# Minibinder design review: an HTH gntR-type domain-containing protein

The target was an HTH gntR-type domain-containing protein from Gammaproteobacteria, possibly a single domain of it.

Target sequence: MKNRRLFWTIVERIESLIDSGQYPAGSRLPPERELAENFEVSRPTIREAIIALEVLEQVEVKTGSGVYVLENPKNKNIHQNISAFELTQARALIEGEAAALAATTISEEELIRLNQTLTEMEKGANPEAADKEFHLIISTATRNSAILMAVNSLWTMRETSPTVKLAYKGVCSQSDVKRLDEHRAIYNALQNRNSQAARAAMHLHFNRLINALFEASEAKALEEVRRQTSQTRDLYSLSHLVS

The 71-residue minibinder began as: SSPADRLTRAEQEYVLYWVREARRTGDLERGEDEVMTPLAPLVAEMGPEPDERPGVVLEIMRELARREKAQ

In silico complex, binder last:
């Protein structure tokens, strides 16, 4: 059996991290030693992977400075490159208007089922499935099949895009109480048949999610800067960092 | 002197074709194999052991890609 050379696996893993935004465009990759430690491979294996990534135009090696993720990766289609920010913005716009429309058309049976999804979010075995059903009930209630298809497509992207899945997983696990309160506010606006309140409540829900995504992205960027600064500090003396 | 300097102009153009194809498809592993197939005798003459030869091909691809970008 021909053994696939190990560094091809590392190339794929680094490409996935670039695509997910864990290594943002324009950022500097960790040094070879740190990458080798993180991926549990030898430094020569990392070196070969970096060569491959440079040939693919995923990174640029700047002599004396490091390896940088290129800001415009070549030939990615929209599905491969859709960020969690772009998806969440699209959801906010489409699902906000869907909530406004649904406020006048949602049936009592749909309101009963919507309330059941809130209970499932709070106490059920699969809160993420309940979250999805909550949003799809609202889209169905608009009585507009194009809106339902659009919202369903956005959920498919959330569920299938590695970039989006990773970003949402890190953020959604931190705010169960706030998430449930936001969904209750949307439910209450729909129960009261208030289109403007339903839109606003849905927008507030997505604004919290967007802010959480930015905070997570900023935290990752700061950690990378701190890692790079620590390497420079080790090279020159920690005393240079005392203000 | 780079291993890439041992290639004729025609051989260099063949390597760059596969670099561009790999960028288009995302499949550099295939691109490396396609370059190795006709260049195996030349790479063997450069001295590396058989298990080191694919790395020499990858380095040639990187060097020629860098030269093309600099133009």
């Amino acid at each position: 059996m021909k053994n696939r050379r190990l560094f091809w696996t590392i190339v794929e893993r680094i490409e996935s991290l670039i695509d997910s935004g864990q290594y943002p465009a324009g950022s500097r990759l960790p040094p070879e030693r740190e990458l080798a430690e993180n991926f549990e491979v030898s430094r020569p294996t990392i070196r070969e992977a970096i060569i491959a990534l440079e040939v693919l135009e995923q990174v640029e090696v700047k002599t004396g400075s490091g390896v940088y993720v290129l800001e415009n990766p070549k030939n990615k289609n929209i599905h491969q490159n859709i960020s969690a920010f772009e998806l969440t913005q699209a959801r906010a716009l489409i699902e906000g208007e869907a909530a406004a429309l649904a406020a006048t058309t949602i049936s009592e049976e749909e309101l009963i089922r919507l309330n059941q999804t809130l209970t499932e979010m709070e106490k059920g075995a699969n809160p993420e499935a309940a979250d999805k059903e909550f949003h799809l009930i609202i889209s169905t209630a608009t009585r507009n099949s194009a809106i339902l298809m659009a919202v369903n497509s956005l959920w498919t992207m959330r569920e299938t895009s590695p970039t989006v899945k990773l970003a949402y997983k890190g953020v959604c696990s931190q705010s169960d109480v706030k998430r449930l309160d936001e969904h209750r506010a949307i439910y209450n606006a729909l129960q009261n048949r208030n289109s403007q309140a339903a839109r606003a409540a849905m927008h507030l829900h997505f604004n919290r999610l967007i802010n959480a995504l930015f905070e997570a992205s900023e935290a990752k960027a700061l950690e990378e800067v701190r890692r790079q600064t620590s390497q420079t500090r080790d090279l020159y003396s920690l005393s240079h960092l005392v203000s | 002197s780079s291993p890439a300097d041992r290639l004729t102009r025609a051989e260099q153009e063949y390597v760059l074709y596969w670099v561009r194809e790999a960028r288009r498809t995302g499949d550099l592993e295939r691109g490396e194999d396609e370059v190795m197939t006709p260049l195996a005798p030349l790479v063997a003459e450069m001295g590396p052991e058989p298990d080191e030869r694919p790395g020499v091909v990858l380095e040639i691809m990187r060097e020629l890609a860098r030269r093309e970008k600099a133009q």

The site on the target was a largely helical, nonpolar patch (Phe7, Trp8, Ile51, Ala52, Val55 and Leu56), bordered by basic Arg4 and Arg5 and acidic Glu54 and Glu57. All structures and effects on binding described here came from structure prediction, not from experiments. Each round changed the running best, initially the starting design.

## Round 1: R23L

R23L, in binder helix 1, ranked far lower than the starting design. Arg23 had formed a salt bridge with target Glu57 and a hydrogen bond to the Val55 backbone. Leucine still lay against target Leu56 and Glu57 but could make neither polar bond. The pose shifted and other contacts with target Ile51 and Val55 disappeared, suggesting that arginine helped position this version of the binder.

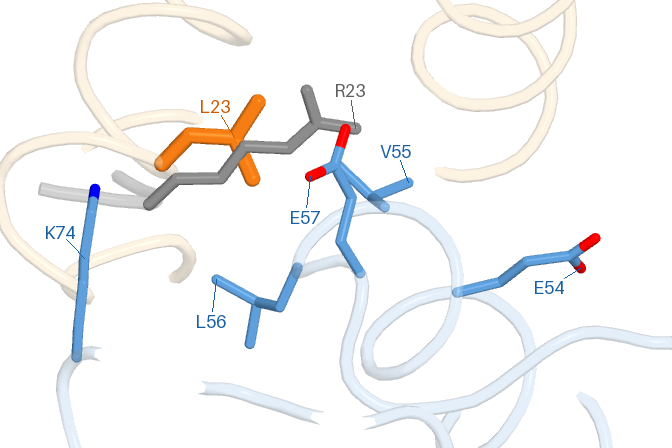
R23L beside target Val55, Leu56 and Glu57, with the old side chain gray, the new one orange and target residues blue. The close-ups each come from a single predicted structure, whose polar contacts are dashed; the text counts only contacts that most of the models share.

## Round 2: E49D

The loop change E49D ranked lower and was dropped. Neither glutamate nor the shorter aspartate touched the target consistently, so although the pose shifted, direct contacts did not explain the result.

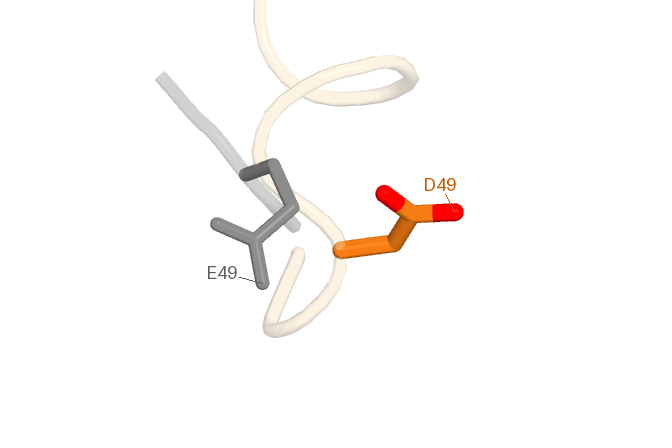
E49D, with the old binder overlaid on the new pose and no target residue near enough to draw.

## Round 3: R20Y/L28R/R66F

Together, R20Y/L28R/R66F ranked lower than the running best. In a shifted pose, Tyr20 in binder helix 1 reached target Thr163. Arg28 in helix 2 paired with target Glu15 but gave up leucine's contacts with Ala52 and Val55. Phe66 in helix 3 lost the salt bridge to target Glu54, and binder Glu29 left target Arg4 and Trp8. These losses probably outweighed the new contacts, though no change was isolated.

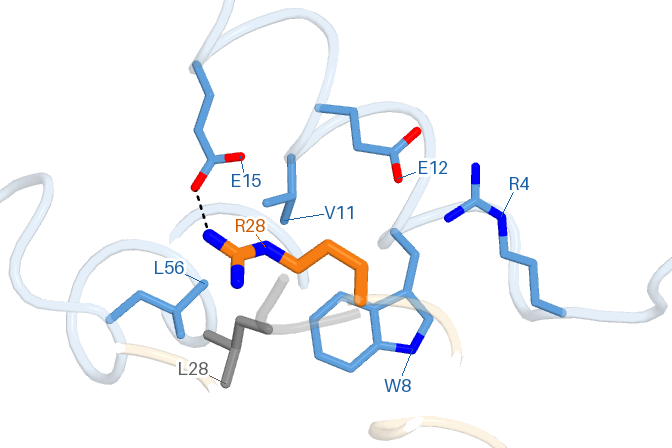
L28R near target Trp8, Glu15 and Leu56, with the old binder overlaid on the new pose.

## Round 4: R62Y

With R62Y in helix 3, the design ranked lower. Tyrosine preserved arginine's contacts with target Ile51, Glu54 and Val55, but replaced the Glu54 salt bridge with a hydrogen bond. The pose moved, and binder Arg66 lost its own bridge to that glutamate. A neutral ring may have suited this acidic edge less than a positive charge.

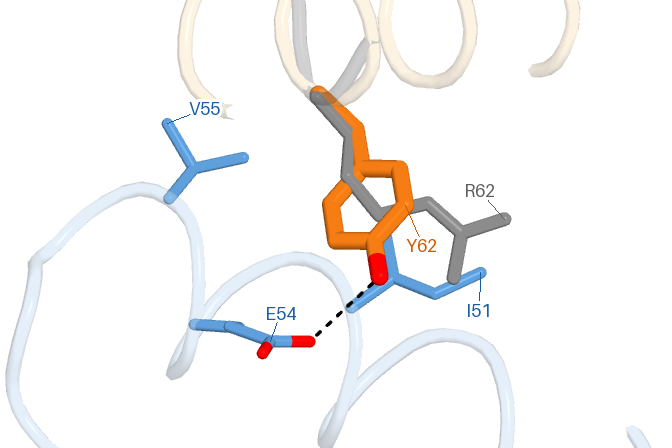
R62Y beside target Ile51, Glu54 and Val55, with the old binder overlaid on the new pose.

## Round 5: A22V/R62I/R66M

A22V/R62I/R66M ranked far lower, and the binder could not be placed reliably. Ala22 in helix 1 had only grazed target Leu56, whereas both helix 3 arginines had paired with target Glu54. Removing their charges was a plausible cause, but the bulkier valine could also have contributed.

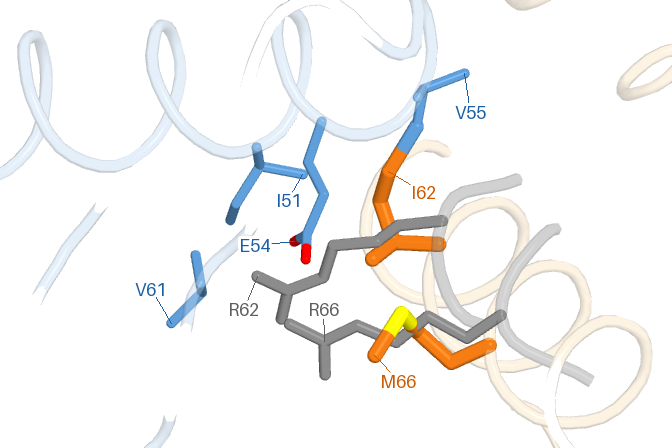
R62I/R66M with target Ile51, Glu54, Val55 and Val61.

## Round 6: V19W/R23N/L28K

V19W/R23N/L28K also ranked far lower and gave no dependable pose. It enlarged a helix 1 residue facing target Val55, removed the charged partner of target Glu57, and put a charge where binder Leu28 had nestled among target Trp8, Ala52, Val55 and Leu56. Any of these could have disrupted the fit.

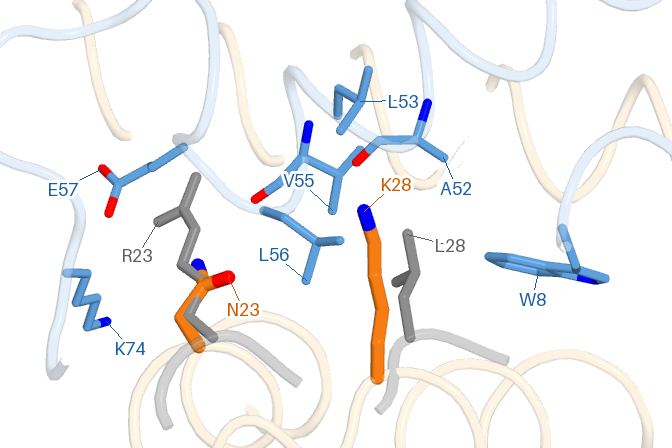
R23N/L28K overlaid on the earlier pose, near target Trp8, Ala52, Val55, Leu56 and Glu57.

## Round 7: M61Y

The helix 3 change M61Y ranked far lower. Methionine had only brushed target Val55, yet tyrosine left the binder's placement uncertain. The rigid ring may have fitted poorly where a flexible chain had been, but the contacts could not establish this.

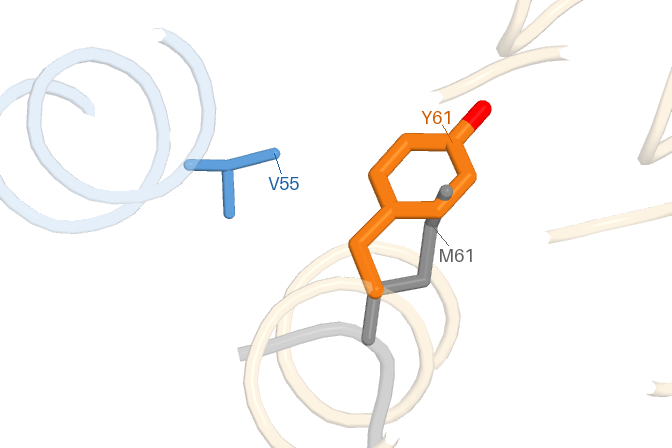
M61Y beside target Val55.

## Round 8: G55N/L58M/R66V

Changing helix 3 with G55N/L58M/R66V produced a lower-ranking design. Asn55 hydrogen-bonded to target Arg5 and Glu48, which glycine had scarcely reached. However, Met58 traded leucine's contacts with target Phe7 and Ile51 for Trp8, and Val66 lost the bridge to target Glu54. The added hydrogen bonds apparently did not compensate.

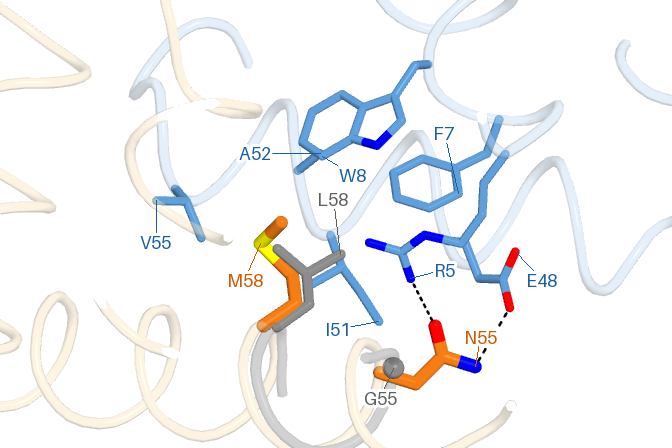
G55N/L58M among target Arg5, Phe7, Trp8, Glu48, Ile51 and Ala52.

## Round 9: E29Y

E29Y, in helix 2, ranked far lower. Glutamate had rested against target Arg4 and Trp8 and formed a salt bridge with the arginine. Tyrosine kept only the Trp8 contact, and binder Arg62 lost touch with target Val55. This suggested that an acidic partner for target Arg4 mattered.

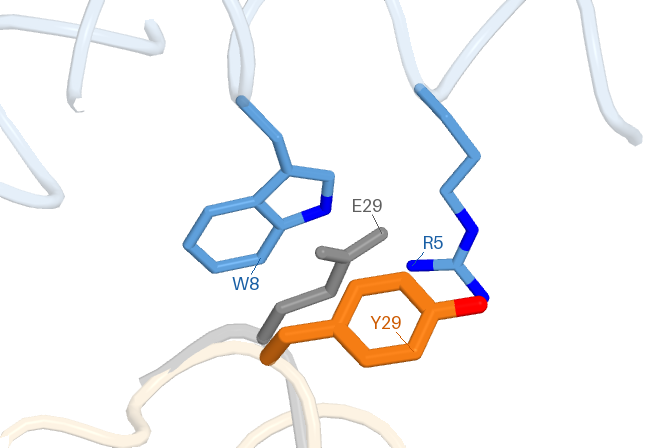
E29Y near target Arg5 and Trp8, with the old binder overlaid on the new pose.

## Round 10: W18L/V19I/E49P

The combination W18L/V19I/E49P ranked far lower, with no trustworthy placement. Of the original residues, only Val19 had made steady contact, with target Val55. Losing Trp18 from helix 1 or stiffening the loop with proline might have disturbed the binder's fold, but the cause remained unresolved.

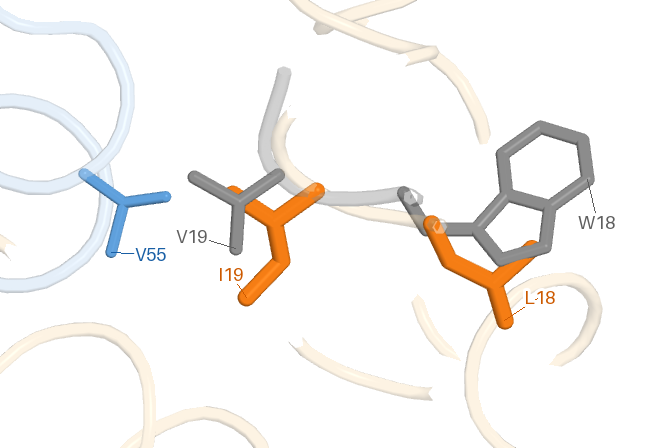
W18L/V19I overlaid on the earlier pose, near target Val55.

## Round 11: P54L

P54L ranked far lower, leaving the starting design as the running best. Pro54 in helix 3 had sat against target Arg5, and with leucine the complex became uncertain. Proline's compact ring may have mattered for that fit or for the local backbone shape.

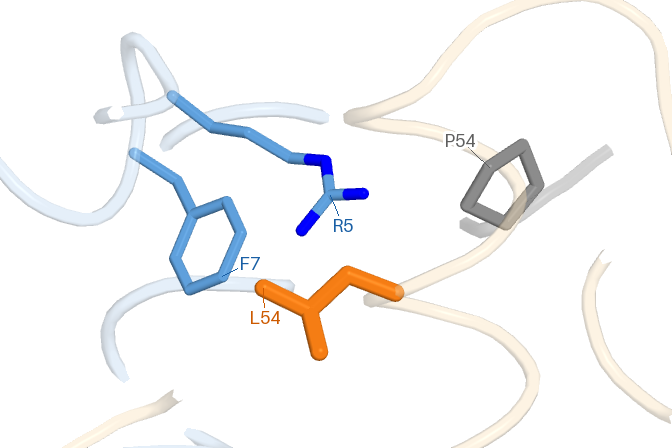
P54L beside target Arg5 and Phe7.

## Round 12: E32H

E32H, in helix 2, ranked far higher and became the running best. Histidine stayed against target Trp8 but gave up glutamate's salt bridge to target Arg5, which gained a backbone hydrogen bond with binder Asp51. Binder Leu58 exchanged target Ile51 for Glu48. Histidine's ring may have suited the tryptophan better than a carboxylate did. The contacts did not fully explain so large a gain, especially as binder Glu29 now approached the like-charged target Glu12.

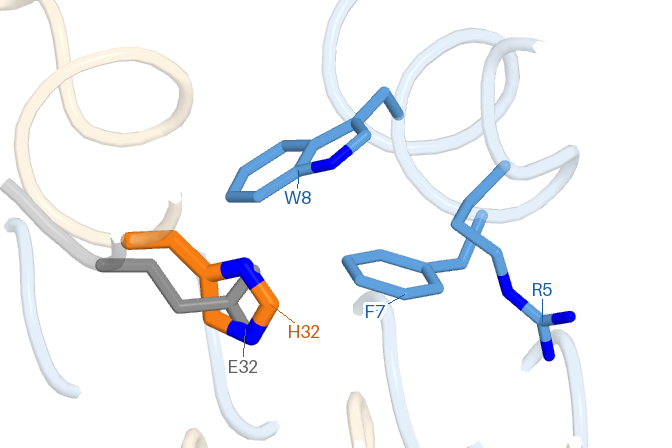
E32H beside target Arg5, Phe7 and Trp8.

## Round 13: R66H

Added to the His32 design, R66H ranked about the same and was not kept. This helix 3 position lost its salt bridge to target Glu54, and the bond between binder Asp51 and target Arg5 also vanished. Both interactions therefore seemed dispensable in this background.

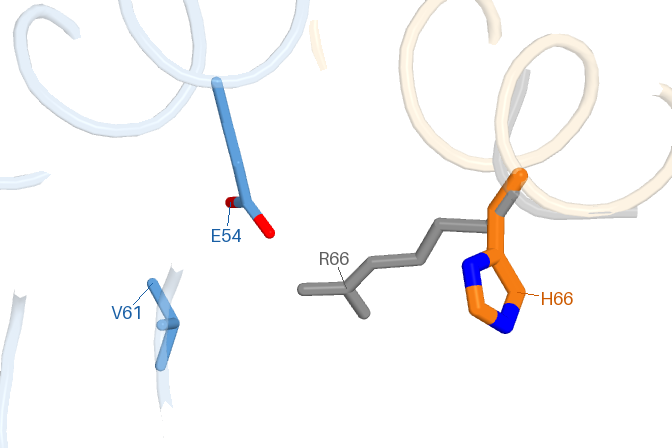
R66H near target Glu54 and Val61.

## Round 14: R23H/D51W/K69Y

R23H/D51W/K69Y ranked far lower than the running best. His23 retained the hydrogen bond to the target Val55 backbone but lost the Glu57 salt bridge. In helix 3, Trp51 lost aspartate's contact with target Arg5, while Tyr69 only skimmed target Glu57. Replacing charged residues with large aromatics that found little to touch may have been costly, but the effects could not be separated.

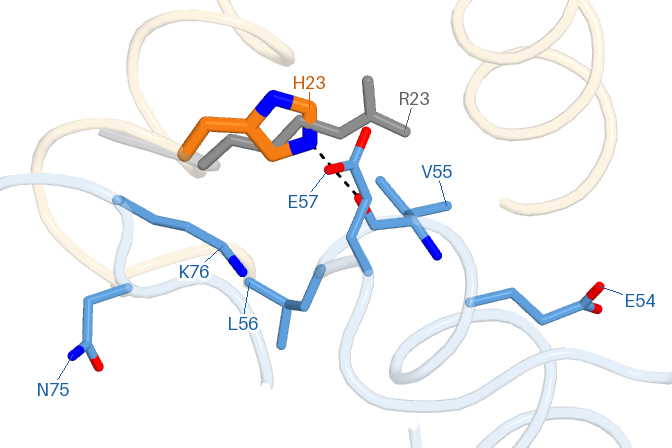
R23H near target Val55, Leu56 and Glu57.

## Round 15: R23L/P38A/E49D

With R23L/P38A/E49D, the design ranked higher, and all three changes were carried forward. Leu23 lay against target Leu56 and Glu57 without arginine's polar bonds, and binder Leu58 regained target Ile51. Neither position 38 in helix 2 nor loop position 49 made steady target contact, before or after.

R23L and E49D had each ranked lower alone in the starting design. His32, Ala38 or the combination may have altered their effect, but no variant distinguished these possibilities.

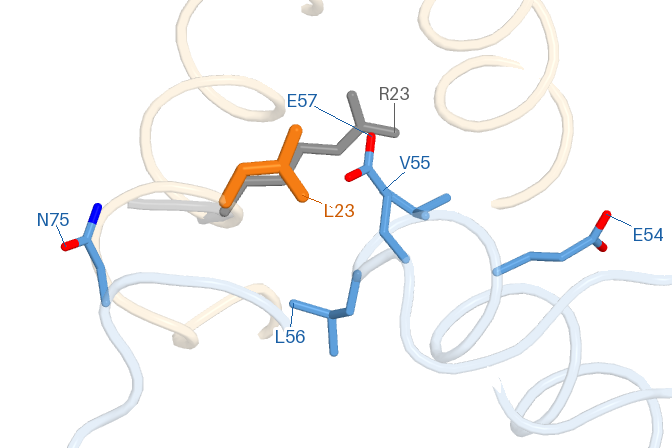
R23L beside target Glu54, Val55, Leu56, Glu57 and Asn75.

## Round 16: L23R/L28F/H32F

L23R/L28F/H32F ranked lower and was set aside. Arg23 recovered its polar bonds, Phe28 added target Phe7 to leucine's contacts, and Phe32 left target Trp8 for Arg5 and Phe7. Meanwhile, binder Pro54 lost those same residues, Arg5 and Phe7, and binder Glu29 gained a hydrogen bond to target Trp8 but no longer rested against Arg4. The larger rings may have displaced useful neighbors.

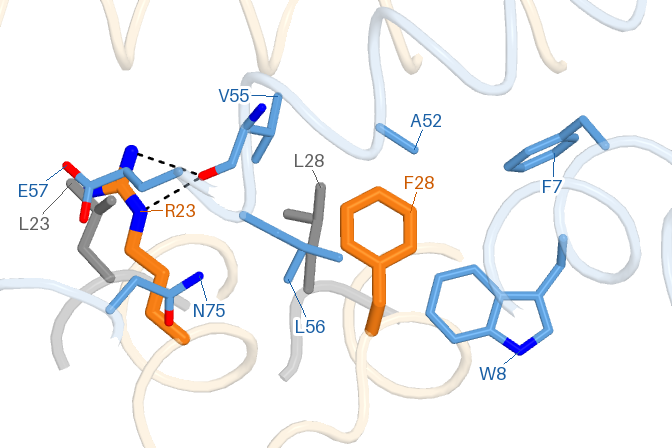
L23R/L28F among target Phe7, Trp8, Ala52, Val55, Leu56 and Glu57.

## The resulting design and what the target favored

The best design came from round 15, carried R23L/E32H/P38A/E49D, and ranked far higher than the start, with a confidently predicted interface.

Final sequence: SSPADRLTRAEQEYVLYWVREALRTGDLERGHDEVMTALAPLVAEMGPDPDERPGVVLEIMRELARREKAQ

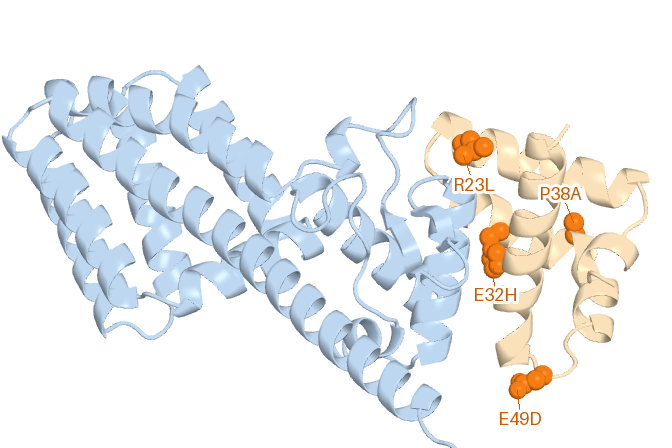
The whole final complex, with the target pale blue, the binder pale orange and side chains that differ from the start as orange spheres.

The predictions favored a center of medium-sized aliphatic side chains. Binder Leu28 covered target Trp8, Ala52, Val55 and Leu56, while binder Leu58 covered target Phe7, Glu48, Ile51 and Ala52. Around them, binder Val19 met target Val55, and compact Pro54 met target Arg5 and Phe7. Histidine at binder position 32, against target Trp8, was the only gain traced to a single change.

At the rim, the predictions favored complementary charges: binder Glu29 for target Arg4 and binder Arg62 for target Glu54. Binder Asp33 also paired with target Arg5, but was never varied. The salt bridge from binder Arg66 appeared optional once His32 was present. Binder position 23 depended on context, with arginine preferred at the start and leucine present in the best combination.

The predictions argued against tyrosine at binder positions 29, 61 and 62 and leucine at 54. Combined changes gave weaker grounds for avoiding a positive charge at binder position 28, phenylalanines at both 28 and 32, or the removal of both arginines facing target Glu54.